Side-chain replacements in a minibinder against peptidyl-prolyl cis-trans isomerase-like 3

A histidine set in a helix is the landmark of this site on peptidyl-prolyl cis-trans isomerase-like 3, our target. The site also offers a leucine, a phenylalanine, a tyrosine, several basic side chains and a loop running through alanine, glycine and proline. The binder is an 81-residue helical minibinder that meets this surface with its first two helices.

Target sequence: MSVTLHTNVGDIKVEVFCDATPRAAENFLGHCAAGTYNDVKWHRNIKSFMIQTGDPTGTGKGGQSIWGKPFADEIRSSLKFDRRGIVACANAGPDTNKSQFFITYAKQPHLDGKYTIIGKVIDGAEDGGTLDAMEAIPVDAKNRPTSEIRMTGVTVHANPIAIKAAGK

Starting binder sequence: GRLSIAEMLEIAFELAYENHEILDEDTFMDIIDKAHLLAVAASKEGLTEEELEEIRRALEELIEEARRKVREAIRRARRRQ

Co-folded model of the target and the binder:
Amino acid sequence: MSVTLHTNVGDIKVEVFCDATPRAAENFLGHCAAGTYNDVKWHRNIKSFMIQTGDPTGTGKGGQSIWGKPFADEIRSSLKFDRRGIVACANAGPDTNKSQFFITYAKQPHLDGKYTIIGKVIDGAEDGGTLDAMEAIPVDAKNRPTSEIRMTGVTVHANPIAIKAAGK
Amino acid sequence: GRLSIAEMLEIAFELAYENHEILDEDTFMDIIDKAHLLAVAASKEGLTEEELEEIRRALEELIEEARRKVREAIRRARRRQ
């Protein structure tokens, strides 16, 4: 299962870990399919660390899960922040996942065990690709891009979620 | 000896995470964001001893600030019980 995040600076293709983190995957894919992320800013960008998005209000304090309430973490020992291009739920402490997510620019082992990993970038993380273009965009004192970075749409590339969500 | 940068980072994260229910969201996120920025700074290659010491001092300050905020939050929570 994969999606393409279309942005004003390029595309990012994400493989979604539907088996390892099934609730987080369902939430992410549900928002992708519902258009929740259309025209949403990447509101927090920190060079050598990560870029964050998924707040329809654009403020960094908004967003909600597809169920209307925060949901539990899905921490897996097999999933680690060990490379560039890890996609994970943002949170405000344990079990507070909503709609916001981030993509790492480099390995971040201090995040292990604290954030639910939902997928990985499979296209766009290469040298000269979309993540490089994002990382190069200057930010203000609060790490907000000074040139807007925005999702222009999301393409979902199949629906294995419906089959697996049938309860196994 | 003294605590490693990794150990100090873990203390800062634990102070916020273990107390997230009594910290207001802005205070929690402020501590977490500062800890993340220091973790990123500490992960760079080729840091001089001076740069490492600056990071260490910033972590000591963050831990002290976080402890103060947690103590204040605990006092407020006890008054409401």

Every structure and outcome here comes from a computed prediction of the complex, not from a measurement.

We begin with Ala39Lys on binder helix 2, where the alanine rests against that landmark, target His110. With the lysine, the predicted complex seems more loosely bound, and the starting design remains the running best. The variant has no reliable placement on the target, so I can only infer that a long, charged side chain fits poorly where a methyl group sat.

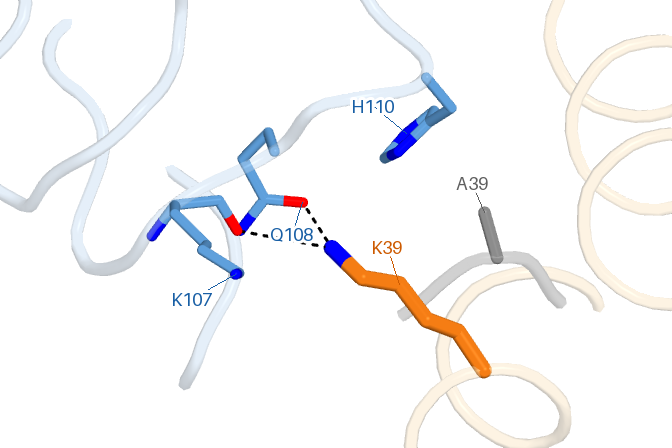
Ala39Lys near target Lys107, Gln108 and His110, with the old side chain gray, the new one orange and the target's residues blue. Throughout, dashed lines are the polar contacts of just the one model drawn; the text goes by what most predictions agree on, which may be fewer bonds.

Tyr17Phe removes the hydroxyl from a helix 1 residue that lies against target Pro94 and Lys114 and hydrogen-bonds to target Tyr115. Against the running best, it is predicted to make a better binder, and it is carried forward. The phenylalanine loses the hydrogen bond but touches target Asn91, Gly93, Pro94, Lys114 and Tyr115. The ring probably settles against the loop more easily with no polar group to accommodate.

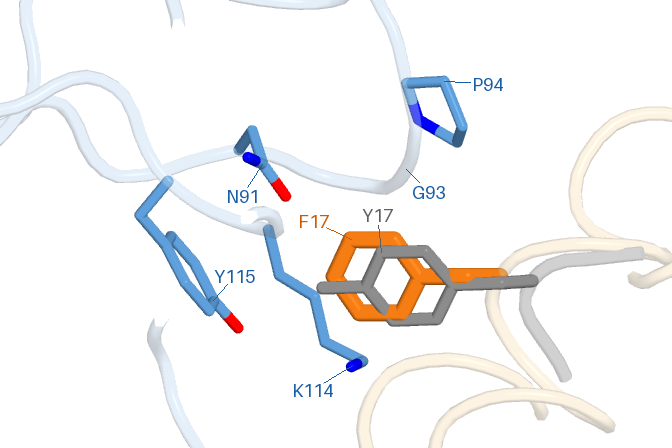
Tyr17Phe with target Asn91, Gly93, Pro94, Lys114 and Tyr115.

On helix 2, His36Leu replaces a histidine that leans on target Phe49 and Leu111 and hydrogen-bonds to target His110. Where this replacement is made, predicted affinity is about preserved, and the running best keeps its histidine. The leucine touches the same residues, while binder Phe13 picks up target Leu111 and binder Val40 picks up target Ser48. Nonpolar contact can apparently stand in for the hydrogen bond.

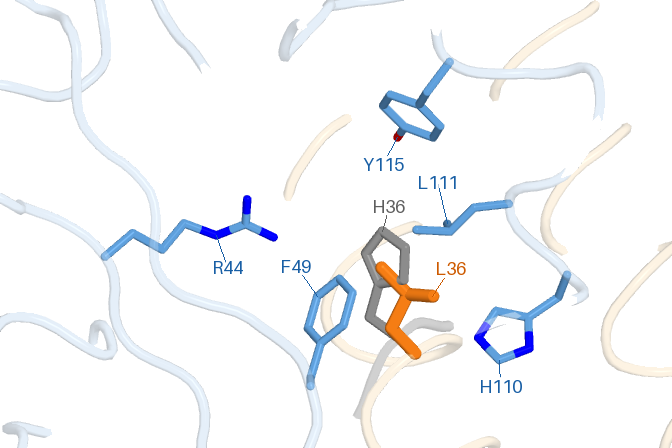
His36Leu among target Arg44, Phe49, His110, Leu111 and Tyr115.

His20Asn changes a helix 1 residue that sits against target Gly93 and Pro94. In the prediction it renders the binder less potent at binding the target, and it is dropped. The asparagine hydrogen-bonds to the backbone of target Ala92, and the binder shifts. Binder Glu25 and Met29 reach target Lys61 and Arg44 respectively, but binder Phe17 trades target Pro94, Lys114 and Tyr115 for Ala92. Unseating that ring probably costs more than the new contacts return.

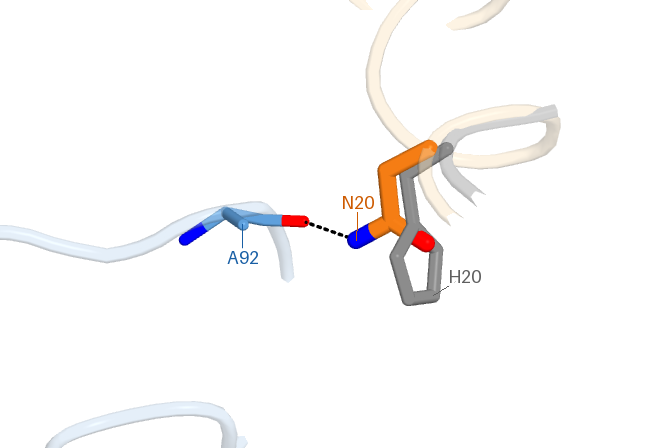
His20Asn beside target Ala92, with the old binder laid onto the new pose.

Phe17Leu, Asp26Lys and His36Arg come together. Binder Phe17 lies between the target's Pro94 loop and Tyr115, Asp26 on helix 2 forms a salt bridge with target Lys61, and His36 meets target Phe49, His110 and Leu111. With these replacements, the modelled complex seems far more loosely bound, and none is kept. No dependable pose emerges. A lysine facing a lysine should be repulsive, but the blame cannot be assigned to any one change.

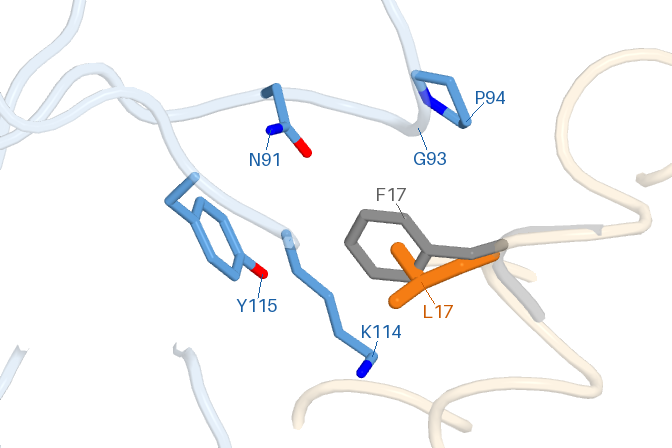
Phe17Leu with target Asn91, Gly93, Pro94, Lys114 and Tyr115, the variant laid onto the earlier design's pose.

Leu37Pro alters a helix 2 residue that only grazes target Ile46. It is predicted to leave a poorer binder than the running best, so the leucine stays. Proline makes no lasting contact with the target, although binder Phe13 gains target Leu111. With so little contact to lose, I suspect the backbone: proline lacks the amide hydrogen that a helix relies on.

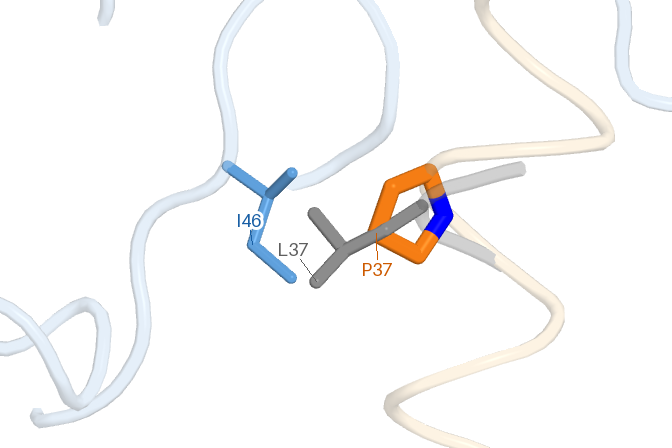
Leu37Pro next to target Ile46.

Further along helix 2, Val40Glu replaces a valine resting on target Phe49. Here the computed affinity slips, and the valine is retained. The variant cannot be placed with confidence, but a carboxylate is plausibly a poor partner for a phenyl ring, which offers little in return for the water it displaces.

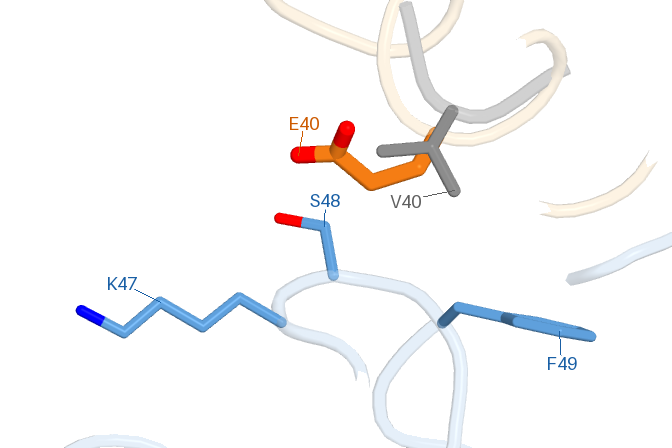
Val40Glu with target Lys47, Ser48 and Phe49.

Phe17Val puts a small, branched side chain in place of the ring that touches the target's Pro94 loop, Lys114 and Tyr115. This is expected to render the binder less potent, and it is set aside. There is no trustworthy pose to inspect. Valine is probably too short to span a surface that both tyrosine and phenylalanine cover.

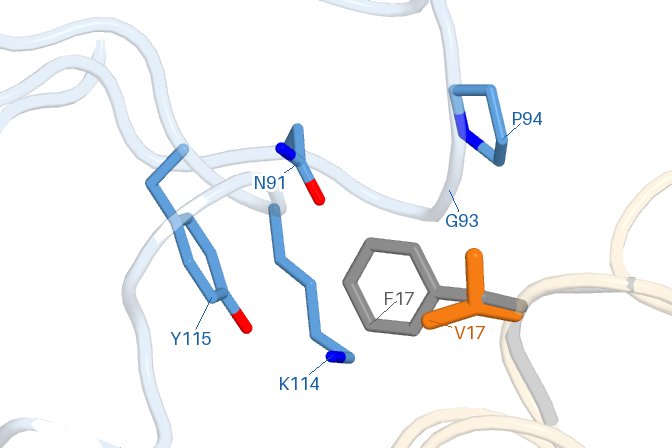
Phe17Val with target Asn91, Gly93, Pro94, Lys114 and Tyr115, the variant laid onto the earlier design's pose.

A turn earlier on helix 1, Phe13Leu replaces a ring lying against target His110 and Lys114. With leucine there, the predicted complex seems far more tightly bound, and this becomes the running best. Leucine touches the same residues, so the contacts do not explain the gain. Perhaps the smaller side chain lets the helix sit more comfortably.

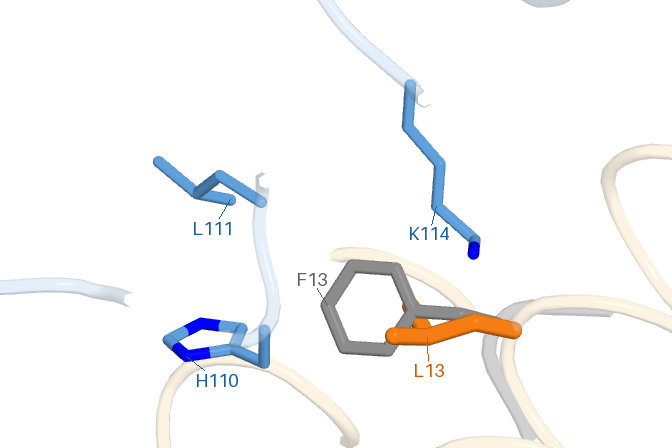
Phe13Leu with target His110, Leu111 and Lys114.

Asp33Ile replaces the helix 2 aspartate that forms a salt bridge with target Arg44. Against the running best, the prediction is a far poorer binder, and the variant is discarded. Isoleucine lies against target Arg44 and Ile46, and binder His36 gains a hydrogen bond to target His110. The cost may come from the lost charge pair, from an awkward fit of the beta-branched side chain, or from both.

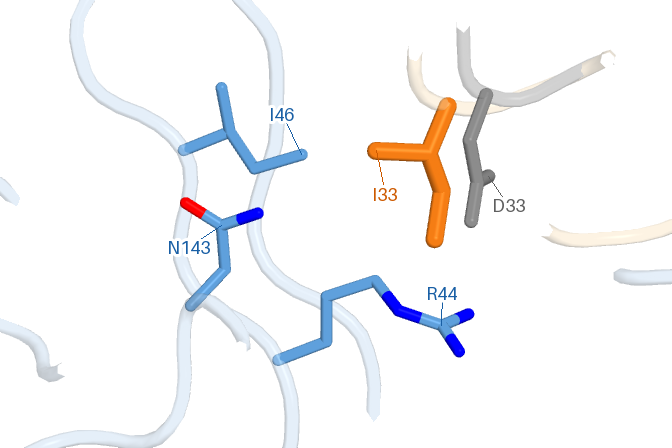
Asp33Ile with target Arg44, Ile46 and Asn143.

Another variant combines Leu13Phe, Phe28Tyr and Leu52Glu. Binder Leu13 touches target His110 and Lys114, Phe28 on helix 2 covers target Ala92 and Gly93, and Leu52 on helix 3 has no stable target contact. Where these are made, predicted affinity falls steeply, and the running best stands. Positions 13 and 28 keep their partners, the tyrosine adds a hydrogen bond to the backbone of target Gly93, and position 52 stays out of contact. Undoing Phe13Leu could account for the loss, so the other replacements cannot be judged.

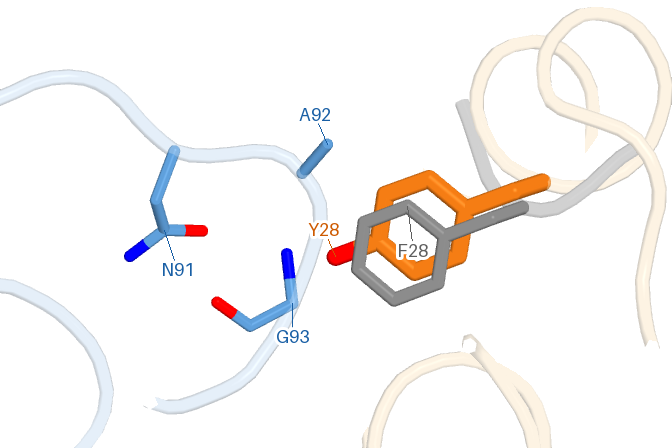
Phe28Tyr with target Asn91, Ala92 and Gly93.

Glu14Arg reverses the charge of a helix 1 residue that is salt-bridged to target Lys114. As modelled, it renders the binder neither noticeably more nor less potent, and it is not adopted. The arginine finds no steady partner on the target. That bridge seems to be worth little, as is common for charge pairs exposed to water.

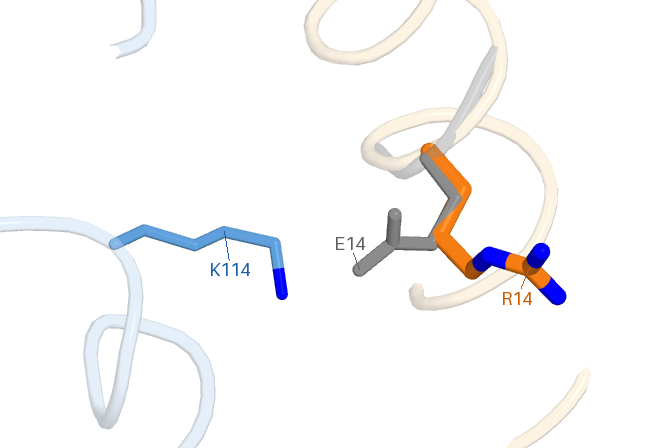
Glu14Arg near target Lys114.

Ala39Gln lengthens the helix 2 side chain that touches target His110. With glutamine, the computed complex seems far more loosely bound, and the alanine stays. The glutamine still meets the histidine, so lost contact is not the explanation. Since both charged lysine and neutral glutamine fare worse here, the likely problem is size.

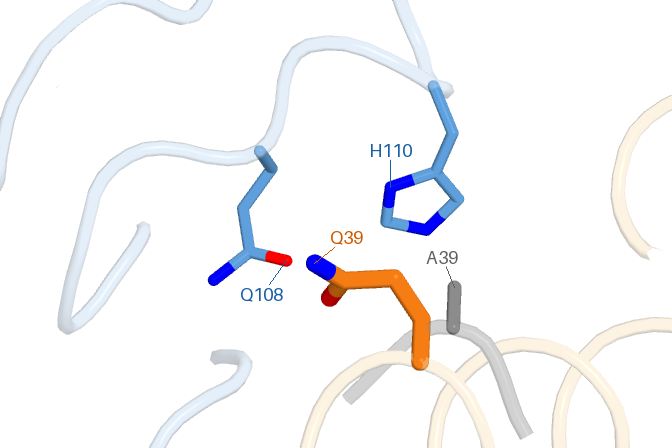
Ala39Gln with target Gln108 and His110.

Glu64Arg reverses a charge on helix 3, at a position with no persistent target contact. It is predicted to leave the binder essentially unchanged from the running best, and it is not carried forward. The arginine does not engage the target either, presumably because it is too far away.

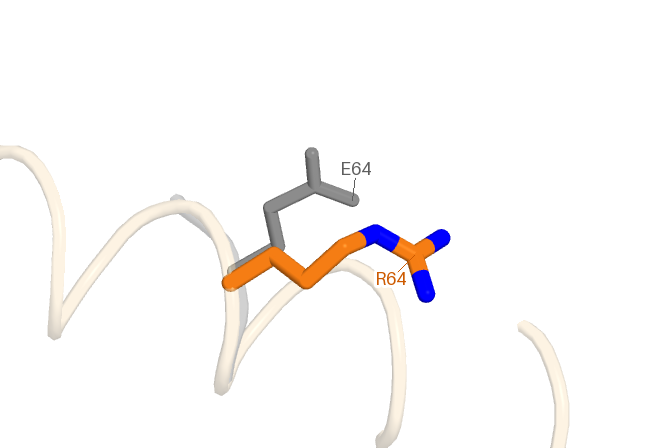
Glu64Arg, with no target residue close enough to be drawn.

Glu14Asp, Asp33Leu and Ser43Ala are made together. Binder Glu14 pairs with target Lys114 and binder Asp33 with target Arg44, while Ser43 on helix 2 has no regular target partner. With this set, predicted affinity climbs, and all three enter the running best. Asp14 keeps its salt bridge, Leu33 just brushes target Arg44, Ile46 and Asn143, and Ala43 remains out of contact. Binder Phe17 gains target Asn91 and binder Met29 gains target Ala92, while binder Glu10 loses its bridge to target Lys114.

No single replacement can take the credit, but the bridge to target Arg44 is evidently dispensable in this combination. Leucine may suit position 33 better than isoleucine because it branches farther from the helix backbone, or the other replacements may be covering a loss there.

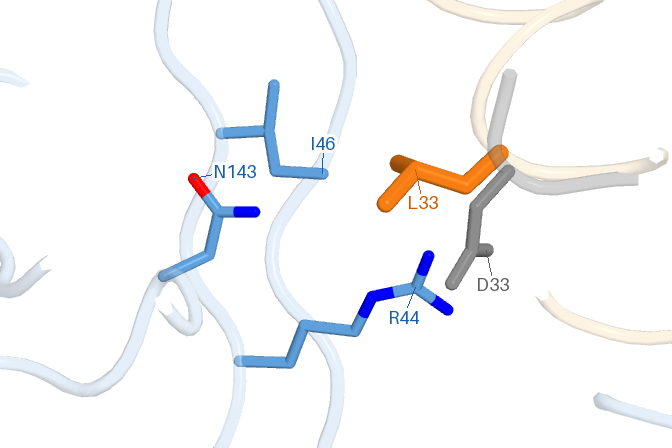
Asp33Leu with target Arg44, Ile46 and Asn143.

Leu13Val, Phe17Leu and Asp26Gln change, respectively, the binder's contact with target His110 and Lys114, its ring against the target's Pro94 loop, and its salt bridge to target Lys61. Together they are predicted to render the binder far less potent, and none is retained. No convincing pose is found. Both variants that pair Phe17Leu with the loss of Asp26 fare badly, though neither separates those changes from each other or from a third.

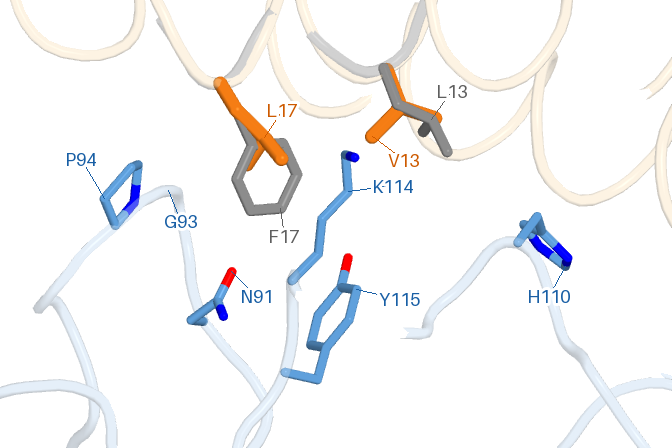
Phe17Leu and Leu13Val with target Asn91, Gly93, Pro94, His110, Lys114 and Tyr115, the variant laid onto the earlier design's pose.

Leu9Val shortens a helix 1 residue that has no consistent contact with the target. With valine, the modelled complex seems more tightly bound, and it becomes the running best. The valine lightly touches target His110. Binder Glu10 regains its bridge to target Lys114 and binder His36 gains a hydrogen bond to target Tyr115, while binder Phe17 lets go of target Asn91. The benefit may be indirect, through a small resettling of the helices.

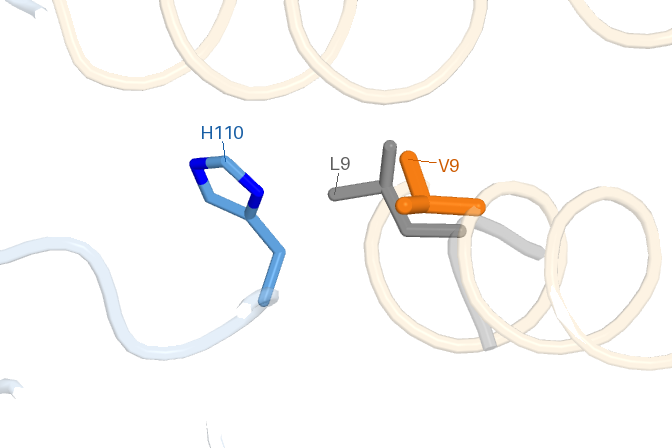
Leu9Val near target His110.

Phe28Met exchanges the helix 2 ring over target Ala92 and Gly93 for a flexible chain. Against the running best, it is predicted to leave a far poorer binder, so phenylalanine is kept. Methionine holds on to target Ala92 but loses Gly93. Glycine leaves its backbone exposed, and a flat ring probably covers that surface better.

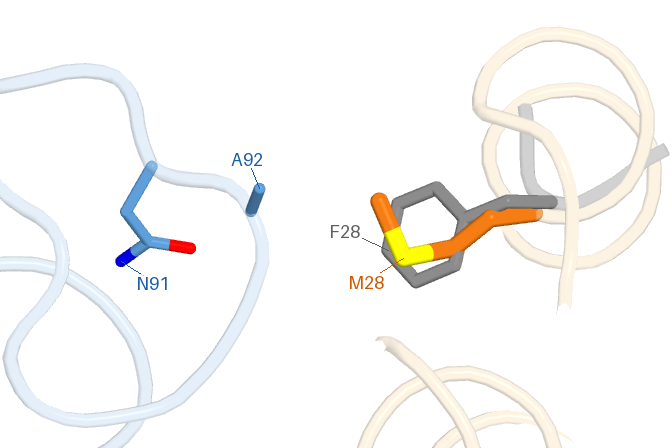
Phe28Met with target Asn91 and Ala92, the old binder laid onto the new pose.

The best design overall carries Leu9Val, Phe13Leu, Glu14Asp, Tyr17Phe, Asp33Leu and Ser43Ala. It is predicted to bind far better than the start, and its interface is modelled with confidence.

Final binder sequence: GRLSIAEMVEIALDLAFENHEILDEDTFMDIILKAHLLAVAAAKEGLTEEELEEIRRALEELIEEARRKVREAIRRARRRQ

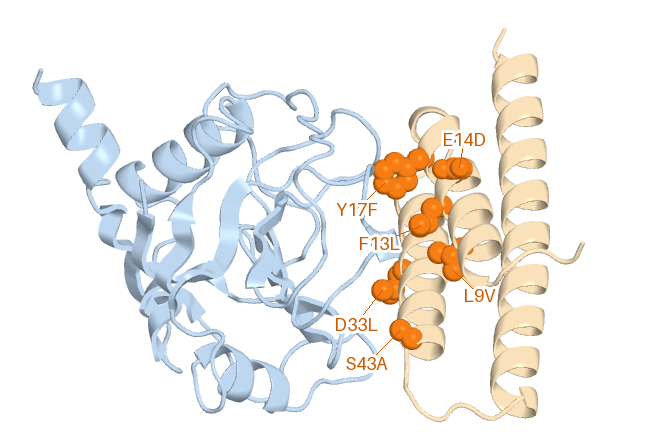
The whole final complex, with the target pale blue, the binder pale orange and the side chains that differ from the start as orange spheres.

For this target, the predictions favor rings against the loop from Ala92 to Pro94: phenylalanine at binder positions 17 and 28, and histidine at 20. Around target His110 they favor compact nonpolar side chains, with leucine at binder position 13, the largest isolated gain, valine at 9 and alanine at 39. Against target Phe49 they favor valine at binder position 40 and accept either histidine or leucine at 36.

The favored design also sets binder Glu10 and Asp14 against target Lys114, and binder Asp26 against target Lys61, although the charge at 14 seems optional and Asp26 is never changed alone. Binder Asp14, Leu33 and Ala43 are supported only as a group. In the binder, the predictions argue against long side chains at 39, glutamate at 40, proline at 37, isoleucine at 33, and giving up the rings at 17, 20 or 28.